# Mutational analysis of a nanobody against a phage DUF4397 protein

The target is a DUF4397 domain-containing protein from an uncultured Caudovirales phage.

Target sequence: MNIIKPSANVISLTTQNTVYNSVLVYVAATTAAQVNVFSNASTQYASFVVPANQYIFVQKNPTDLISANVAVLATPAAYRG

Starting nanobody, numbered sequentially along the chain: QVQLVESGGGLVQAGGSLRLSCAASGNISGSYLRGWYRQTPGSQRELVATILILADGSAGNTNYVDSVKGRFTISGDNAKNTVYLQMSSLKPEDTAVYYCNLLSVDLGRLLPSTYWGQGTQVTVSS

The predicted pose of the binder on its target:
């Protein structure tokens, strides 16, 4: 695993979304954002903060949902092997 | 480099309206998030509204903080590389310095780039 490539399929994320059923999602935030991960619409299993002006990668099952408490940029990403 | 210039702030009576503009210049590629934030003395800068601008220049989804829903509308004009915040039914608590923001991602470096305007004062008198 040498390089991670974000997709050009960018969305603005707030409400629950699979982000194109991606296993890996790049998330970038202007202000600190709480990002939550759900195995289905009713079951949150993870929560973490993306700091202001920073990014993080979220690894999840394809159909898992992610949400954010403020609008963030999200895009599918993939490992380049 | 991207530069953002706000305009349209000023003094308005409660119940009135203002339209803020934010013109962007410089090289912007791909999809990016434009937003309006506001700040009062002693507080952190707070999100007001965002709009996604897609790579083809069309507008994507919008988001608003609950306190402005139904009163404020964010919109874009791709031809002018400008976003607007239409503020209606203004209240004294809307008094703040309003800043526009642009968040983009350099896909080759994975680093987000954020840009802020200089701010424009909005004052709502009772």
């Amino acid at each position: 695993m040498n390089i991670i490539k974000p997709s050009a399929n960018v969305i603005s994320l707030t409400t629950q979304n699979t982000v194109y059923n991606s296993v890996l999602v790049y998330v970038a935030a202007t202000t600190a954002a709480q990002v939550n991960v759900f195995s289905n619409a009713s079951t949150q299993y993870a929560s973490f903060v993306v700091p202001a002006n920073q990014y993080i990668f979220v690894q999840k099952n394809p159909t898992d949902l992610i949400s954010a408490n403020v609008a963030v940029l999200a895009t599918p990403a993939a490992y380049r092997g | 480099q991207v530069q953002l210039v706000e305009s349209g702030g000023g003094l308005v009576q409660a119940g009135g309206s203002l339209r803020l503009s934010c013109a962007a210049s410089g090289n912007i590629s791909g999809s990016y998030l434009r937003g309006w934030y506001r700040q009062t003395p002693g507080s952190q800068r707070e999100l007001v509204a965002t709009i996604l601008i897609l790579a083809d220049g069309s507008a994507g989804n919008t988001n608003y903080v609950d306190s402005v829903k139904g009163r404020f509308t964010i919109s874009g004009d791709n031809a002018k590389n400008t976003v607007y915040l239409q503020m209606s039914s203004l209240k004294p608590e809307d008094t703040a310095v309003y800043y526009c923001n642009l968040l983009s991602v350099d896909l080759g470096r994975l680093l987000p780039s954020t840009y802020w305007g200089q701010g424009t004062q909005v004052t709502v008198s009772s």

All structures and binding effects described here are computed predictions, and none has been measured.

## 1. L103G+L107W

The predicted affinity of L103G+L107W falls far below that of the reference, the best design so far, which here is the starting nanobody. In the binder's CDR3, L103 originally rests against target A28 and A29, and L107 against target P6. The variant cannot be placed reliably on the target. Glycine removes a hydrophobic side chain and loosens the backbone, while tryptophan demands more room, so either mutation could be responsible. Neither is kept.

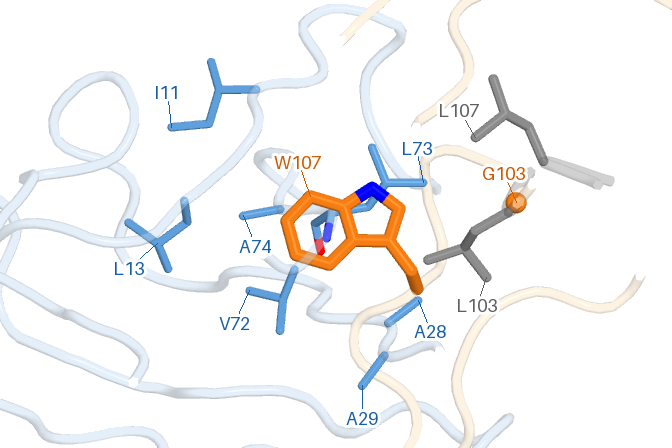
L103G+L107W laid onto the earlier pose near target A28, A29 and L73, with old side chains gray, new ones orange and target residues blue. Throughout, dashed lines are the polar contacts of just the one model drawn; a bond that most other predictions lack is treated as absent in the text.

## 2. L110R+T114S

According to the structural model, L110R+T114S decreases binding. In the reference CDR3, L110 lies against the target's aromatic Y26 and F57 and makes a backbone hydrogen bond to Y26, while T114 touches target N53. The variant's pose is uncertain. A charged arginine may suit the aromatic patch less well than leucine, but threonine's methyl group is lost at the same time. Both mutations are discarded.

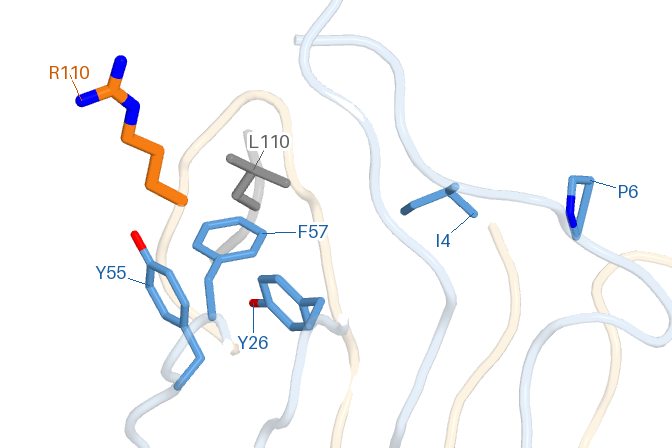
L110R beside target Y26, Y55 and F57.

## 3. L107V+L111M

L107V+L111M is predicted to leave the complex about as stable as before. The shorter valine at CDR3 position 107 nearly loses contact with target P6. Binder L111 only grazes target Y26, whereas the flexible methionine settles against target Q54 and Y55. Nearby, binder P112 gains contact with target A28, and binder L110 loses its packing against Y26. These gains and losses may cancel, and the reference stays.

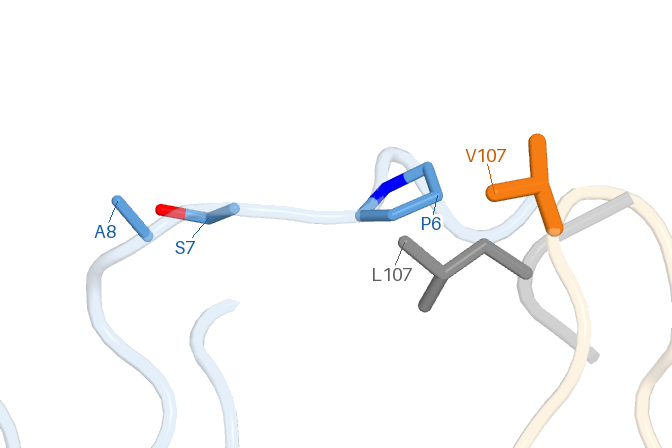
L107V near target P6, S7 and A8.

## 4. V105I

With V105I, predicted affinity declines from the reference. The CDR3 valine sits against Y26 and L73, both on target strands, and the isoleucine variant yields no dependable pose. Because isoleucine keeps valine's hydrophobicity and branching and adds just one carbon, the result suggests that this site has little spare room. Valine is retained.

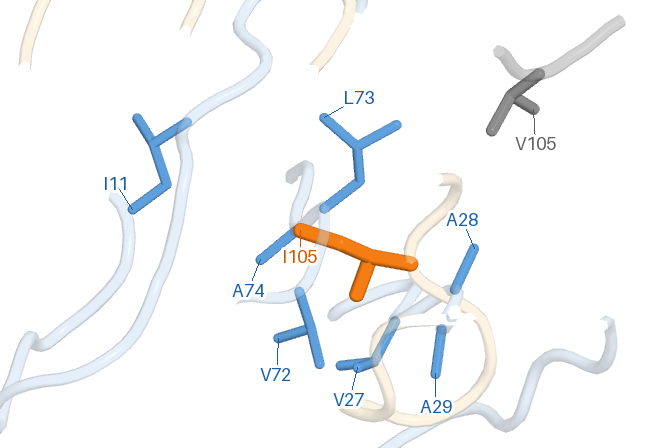
V105I laid onto the earlier pose near target A28, V72 and L73.

## 5. L52I

In the structural model, L52I greatly increases binding. The CDR2 leucine contacts target V10 and I11, where a loop runs into a strand; isoleucine keeps these contacts and also reaches S12. Binder L33 now meets S12 too, binder T50 forms a hydrogen bond to it, and binder L47 gains target A71. In exchange, binder N63 gives up its hydrogen bond to target T14 and its contact with A71, and binder L110 loses its packing against target Y26.

The two isomers differ in shape, with isoleucine branching closer to the backbone. That geometry probably lets the surrounding residues seat better around S12. The L52I variant becomes the reference.

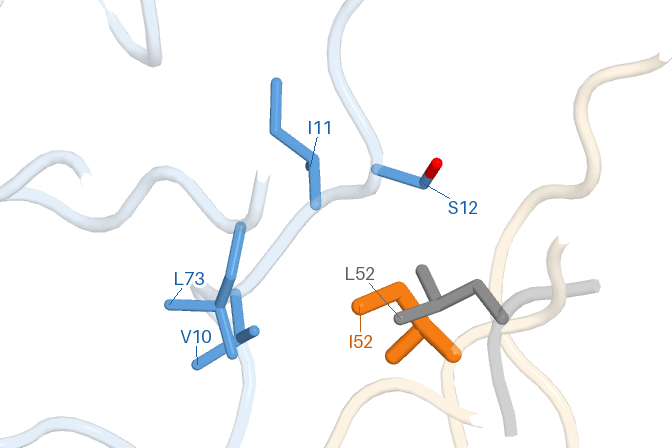
L52I beside target V10, I11 and S12.

## 6. I52F+I53L

I52F+I53L is predicted to destabilize the complex severely. Within CDR2, I52 lies along target V10, I11 and S12, whereas I53 has no persistent contact with the target. No reliable pose emerges for the variant. The aromatic ring could disturb the fit at S12, although this pair alone cannot exclude an effect of I53L on the loop's shape. Both isoleucines stay.

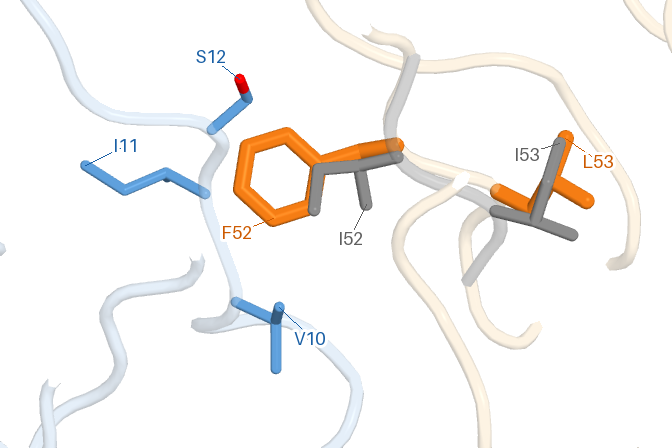
I52F+I53L laid onto the earlier pose beside target V10, I11 and S12.

## 7. L110I+L111T

For L110I+L111T, the prediction is a large decline in affinity. In the current reference, binder L110 contacts target I3, Y55 and F57 and keeps its backbone hydrogen bond to Y26, while binder L111 leans on Y55. The variant's position on the target is unresolved. Both replacements branch next to the backbone, which may distort this stretch of CDR3, and threonine also offers less hydrophobic surface. The pair is dropped.

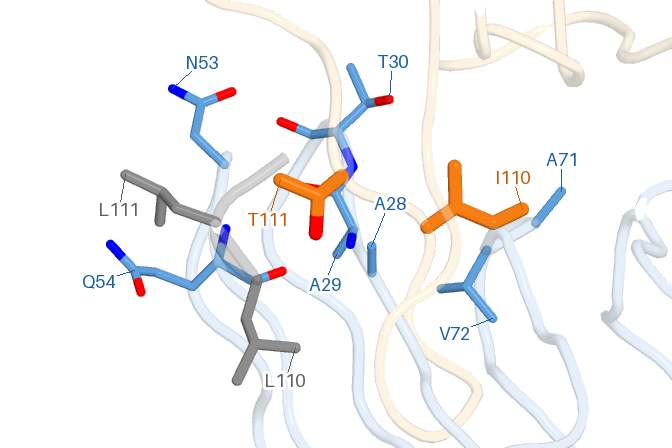
L110I+L111T laid onto the earlier pose, with target A28, T30, N53 and Q54 among the residues drawn.

## 8. Y32H+G108D

According to the model, Y32H+G108D increases binding. CDR1 position 32 only brushes target L73 as either tyrosine or histidine, and CDR3 position 108 makes no lasting target contact as either glycine or aspartate. The contacts therefore do not explain the result, and neither mutation can be credited alone. Both are carried into the new reference.

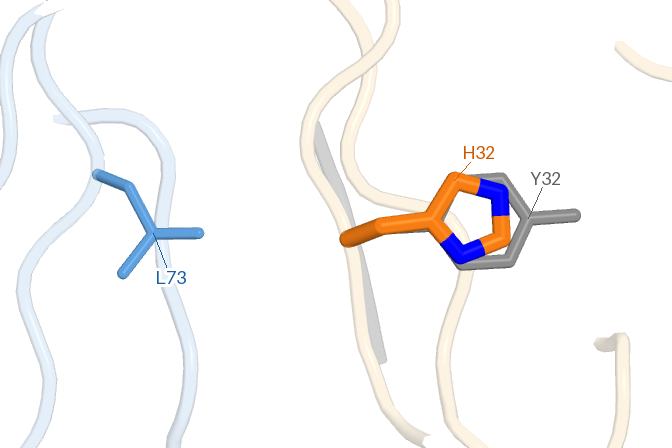
Y32H near target L73.

## 9. I52L+D108S

The computed effect of I52L+D108S is a strong destabilization of the complex. Leucine at binder position 52 still touches target V10 and I11 but no longer S12. Binder T50 loses its hydrogen bond to S12 and binder L33 leaves S12 and L73, although binder N63 regains target A71. Position 108 stays clear of the target. Since this undoes much of what L52I achieved alone, the return to leucine is the likelier cause. The reference is unchanged.

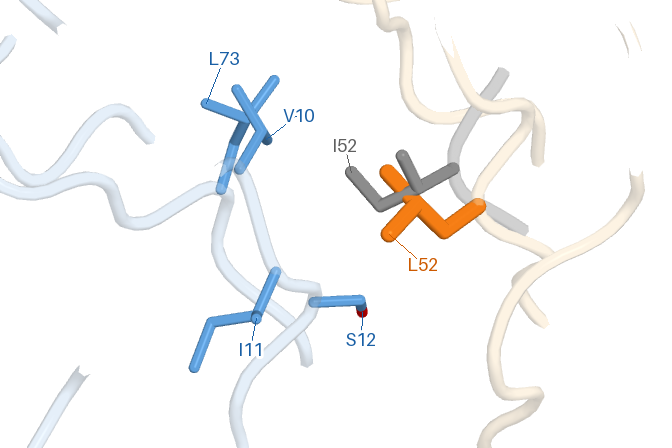
I52L beside target V10, I11, S12 and L73.

## 10. I52F

I52F by itself lowers predicted affinity far below the reference. Phenylalanine keeps isoleucine's contacts with target V10, I11 and S12 and extends to L73, but its neighbours rearrange. Binder L33 moves from target S12 to A71 and V72, binder S31 loses its packing against V10, binder L47 loses A71, and binder L107 picks up A8.

The ring appears to gain contact at the expense of the surrounding fit. This mutation could also account for the result of trial 6 without any contribution from I53L. Isoleucine is retained.

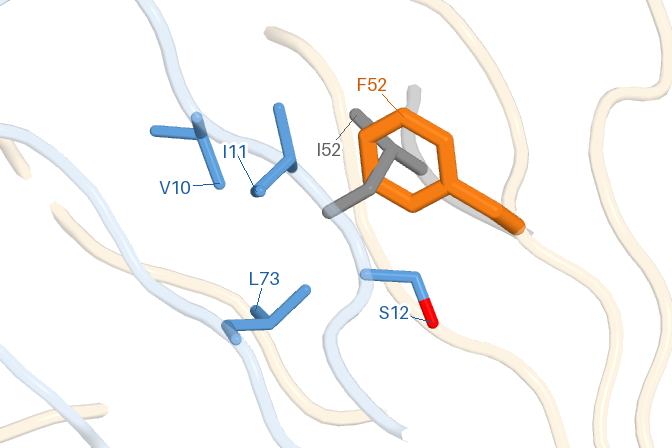
I52F beside target V10, I11, S12 and L73.

## 11. N101F

The model indicates that N101F decreases binding. The CDR3 asparagine both touches and hydrogen-bonds to T30 in a target loop; phenylalanine preserves only the touch. Framework residue Y37 of the binder trades its contact with T30 for a hydrogen bond to target T31, and binder T114 shifts its packing from target N53 to T30. The hydroxyl-bearing T30 seems better served by a small polar partner, and N101 stays.

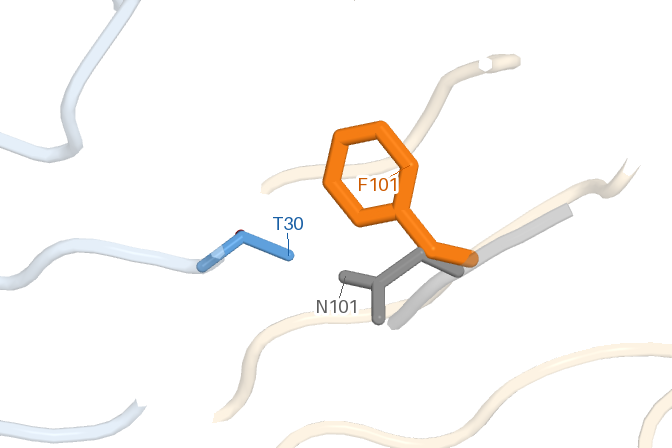
N101F beside target T30.

## 12. D106S

D106S leaves the predicted stability of the complex essentially unchanged. Neither aspartate nor serine at this CDR3 position holds a consistent contact with the target, which suggests that the negative charge contributes little to the interface. The mutation is not adopted.

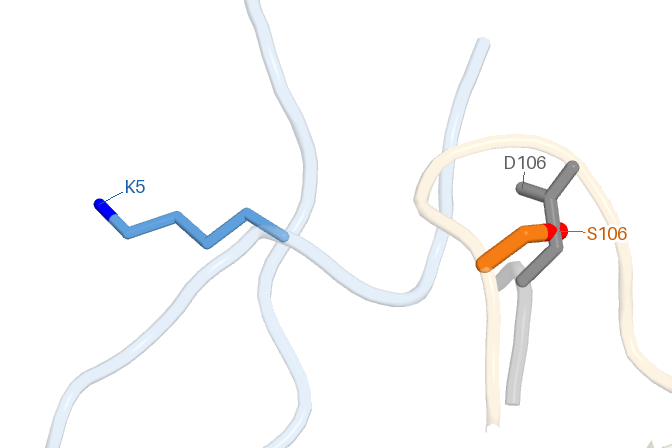
D106S near target K5.

## 13. I52L+L110W

Predicted affinity for I52L+L110W declines from the reference. Binder L110 contacts target Y55 and F57, whereas tryptophan spreads across I3, I4, K5, Y26, F57 and A77. It keeps the backbone hydrogen bond to Y26 and adds a bond to the backbone of I3. Meanwhile, leucine at position 52 again loses target S12, as does binder L33, and the hydrogen bonds from binder T50 to S12 and from binder N63 to its backbone disappear.

The decline is milder than in trial 9, so tryptophan may partly offset the leucine, but it is not tested alone. Neither mutation is kept.

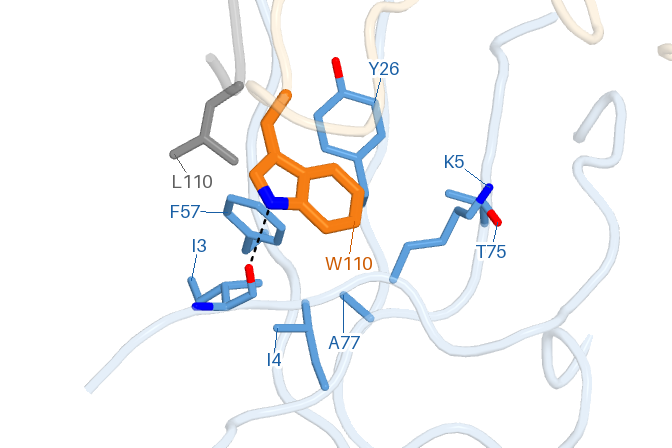
L110W among target I3, I4, K5, Y26, F57 and A77.

## 14. S31G

According to the structural model, S31G decreases binding. The CDR1 serine hydrogen-bonds to the backbone of target S7 and rests against V10 in the same loop. Glycine has no side chain to make that bond and retains only a marginal contact with V10. The serine probably helps anchor this edge of the interface, and it is retained.

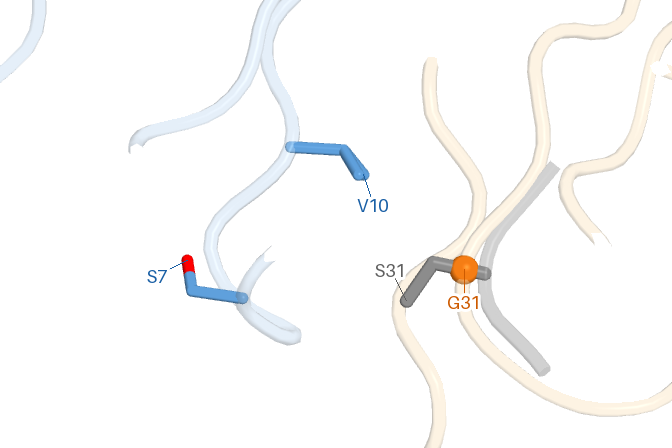
S31G beside target S7 and V10.

## 15. L111Q+T114N

L111Q+T114N is expected to leave the complex about as stable as the reference. At CDR3 position 111, glutamine exchanges leucine's contact with target Y55 for a hydrogen bond to the backbone of N53. At position 114, asparagine still touches N53 but replaces threonine's hydrogen bond to it with one to the backbone of target T30. Binder L103 also loses target L73. The new polar contacts appear only to balance those given up, and the reference stays.

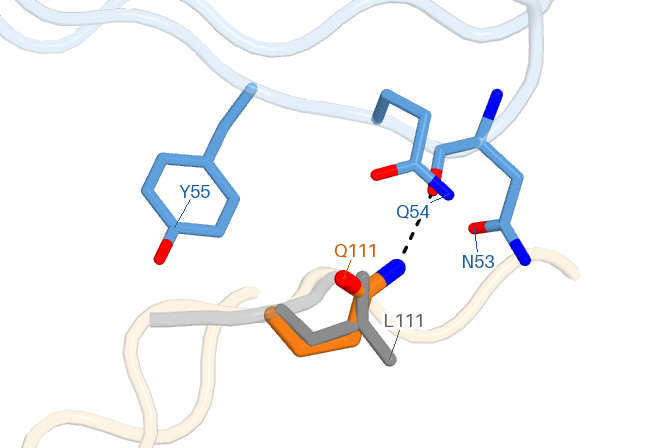
L111Q near target N53, Q54 and Y55.

## 16. I52L+T114N

I52L+T114N is computed to destabilize the complex greatly. Binder N114 keeps threonine's hydrogen bond to target N53 and adds one to the backbone of T30. However, leucine at position 52 once more lets go of target S12, and binder L33 and N61 lose their packing against it, while T50 loses its hydrogen bond. Given trial 5 and the neutral result of the previous pair containing T114N, I52L is the probable cause. Both mutations are discarded.

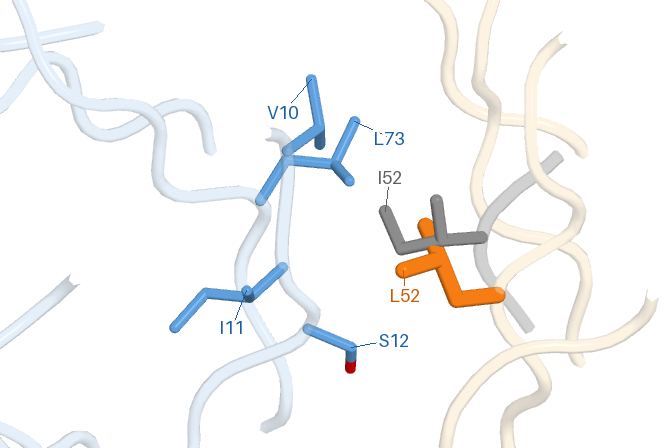
I52L beside target V10, I11, S12 and L73.

## The final design and the target's preferences

The best design is the reference established in trial 8, carrying Y32H+L52I+G108D. It is predicted to bind far better than the starting nanobody, and its interface is modelled with confidence.

Final sequence: QVQLVESGGGLVQAGGSLRLSCAASGNISGSHLRGWYRQTPGSQRELVATIIILADGSAGNTNYVDSVKGRFTISGDNAKNTVYLQMSSLKPEDTAVYYCNLLSVDLDRLLPSTYWGQGTQVTVSS

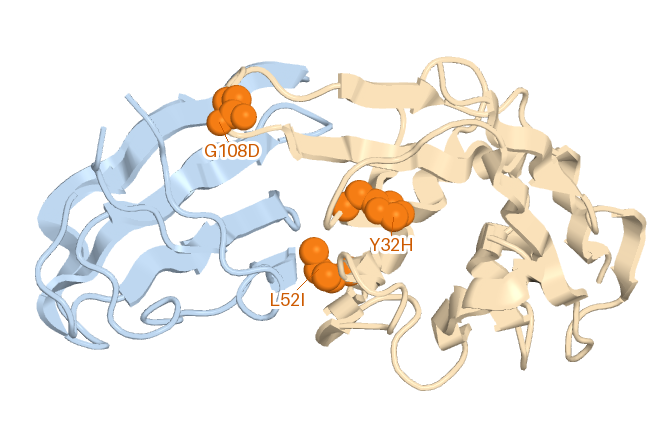
The final complex, with the target pale blue, the binder pale orange and the side chains from Y32H+L52I+G108D as orange spheres.

The predictions favor, above all, a close fit along target V10, I11 and S12. Binder position 52 does best with isoleucine rather than leucine or phenylalanine, accompanied by L33 against S12 and hydrogen bonds to that serine from T50, N61 and N63. Small polar side chains are also favored at binder S31, facing the backbone of target S7, and at N101, facing target T30.

The modelled CDR3 supplies much of the hydrophobic contact: L103 covers target A28 and A29, V105 meets Y26 and L73, and L110 and P112 lie against the surface around Y55. Valine is preferred to isoleucine at position 105, while the case for leucine at 103 and 110 rests only on paired mutations. H32 and D108 are favored as a pair for reasons the contacts leave open, and positions 106, 107, 111 and 114 tolerate some substitution.

The predictions argue against enlarging positions 52 and 105, removing the hydrogen bonds of S31 and N101, or pursuing extra contact at the cost of the arrangement around target S12.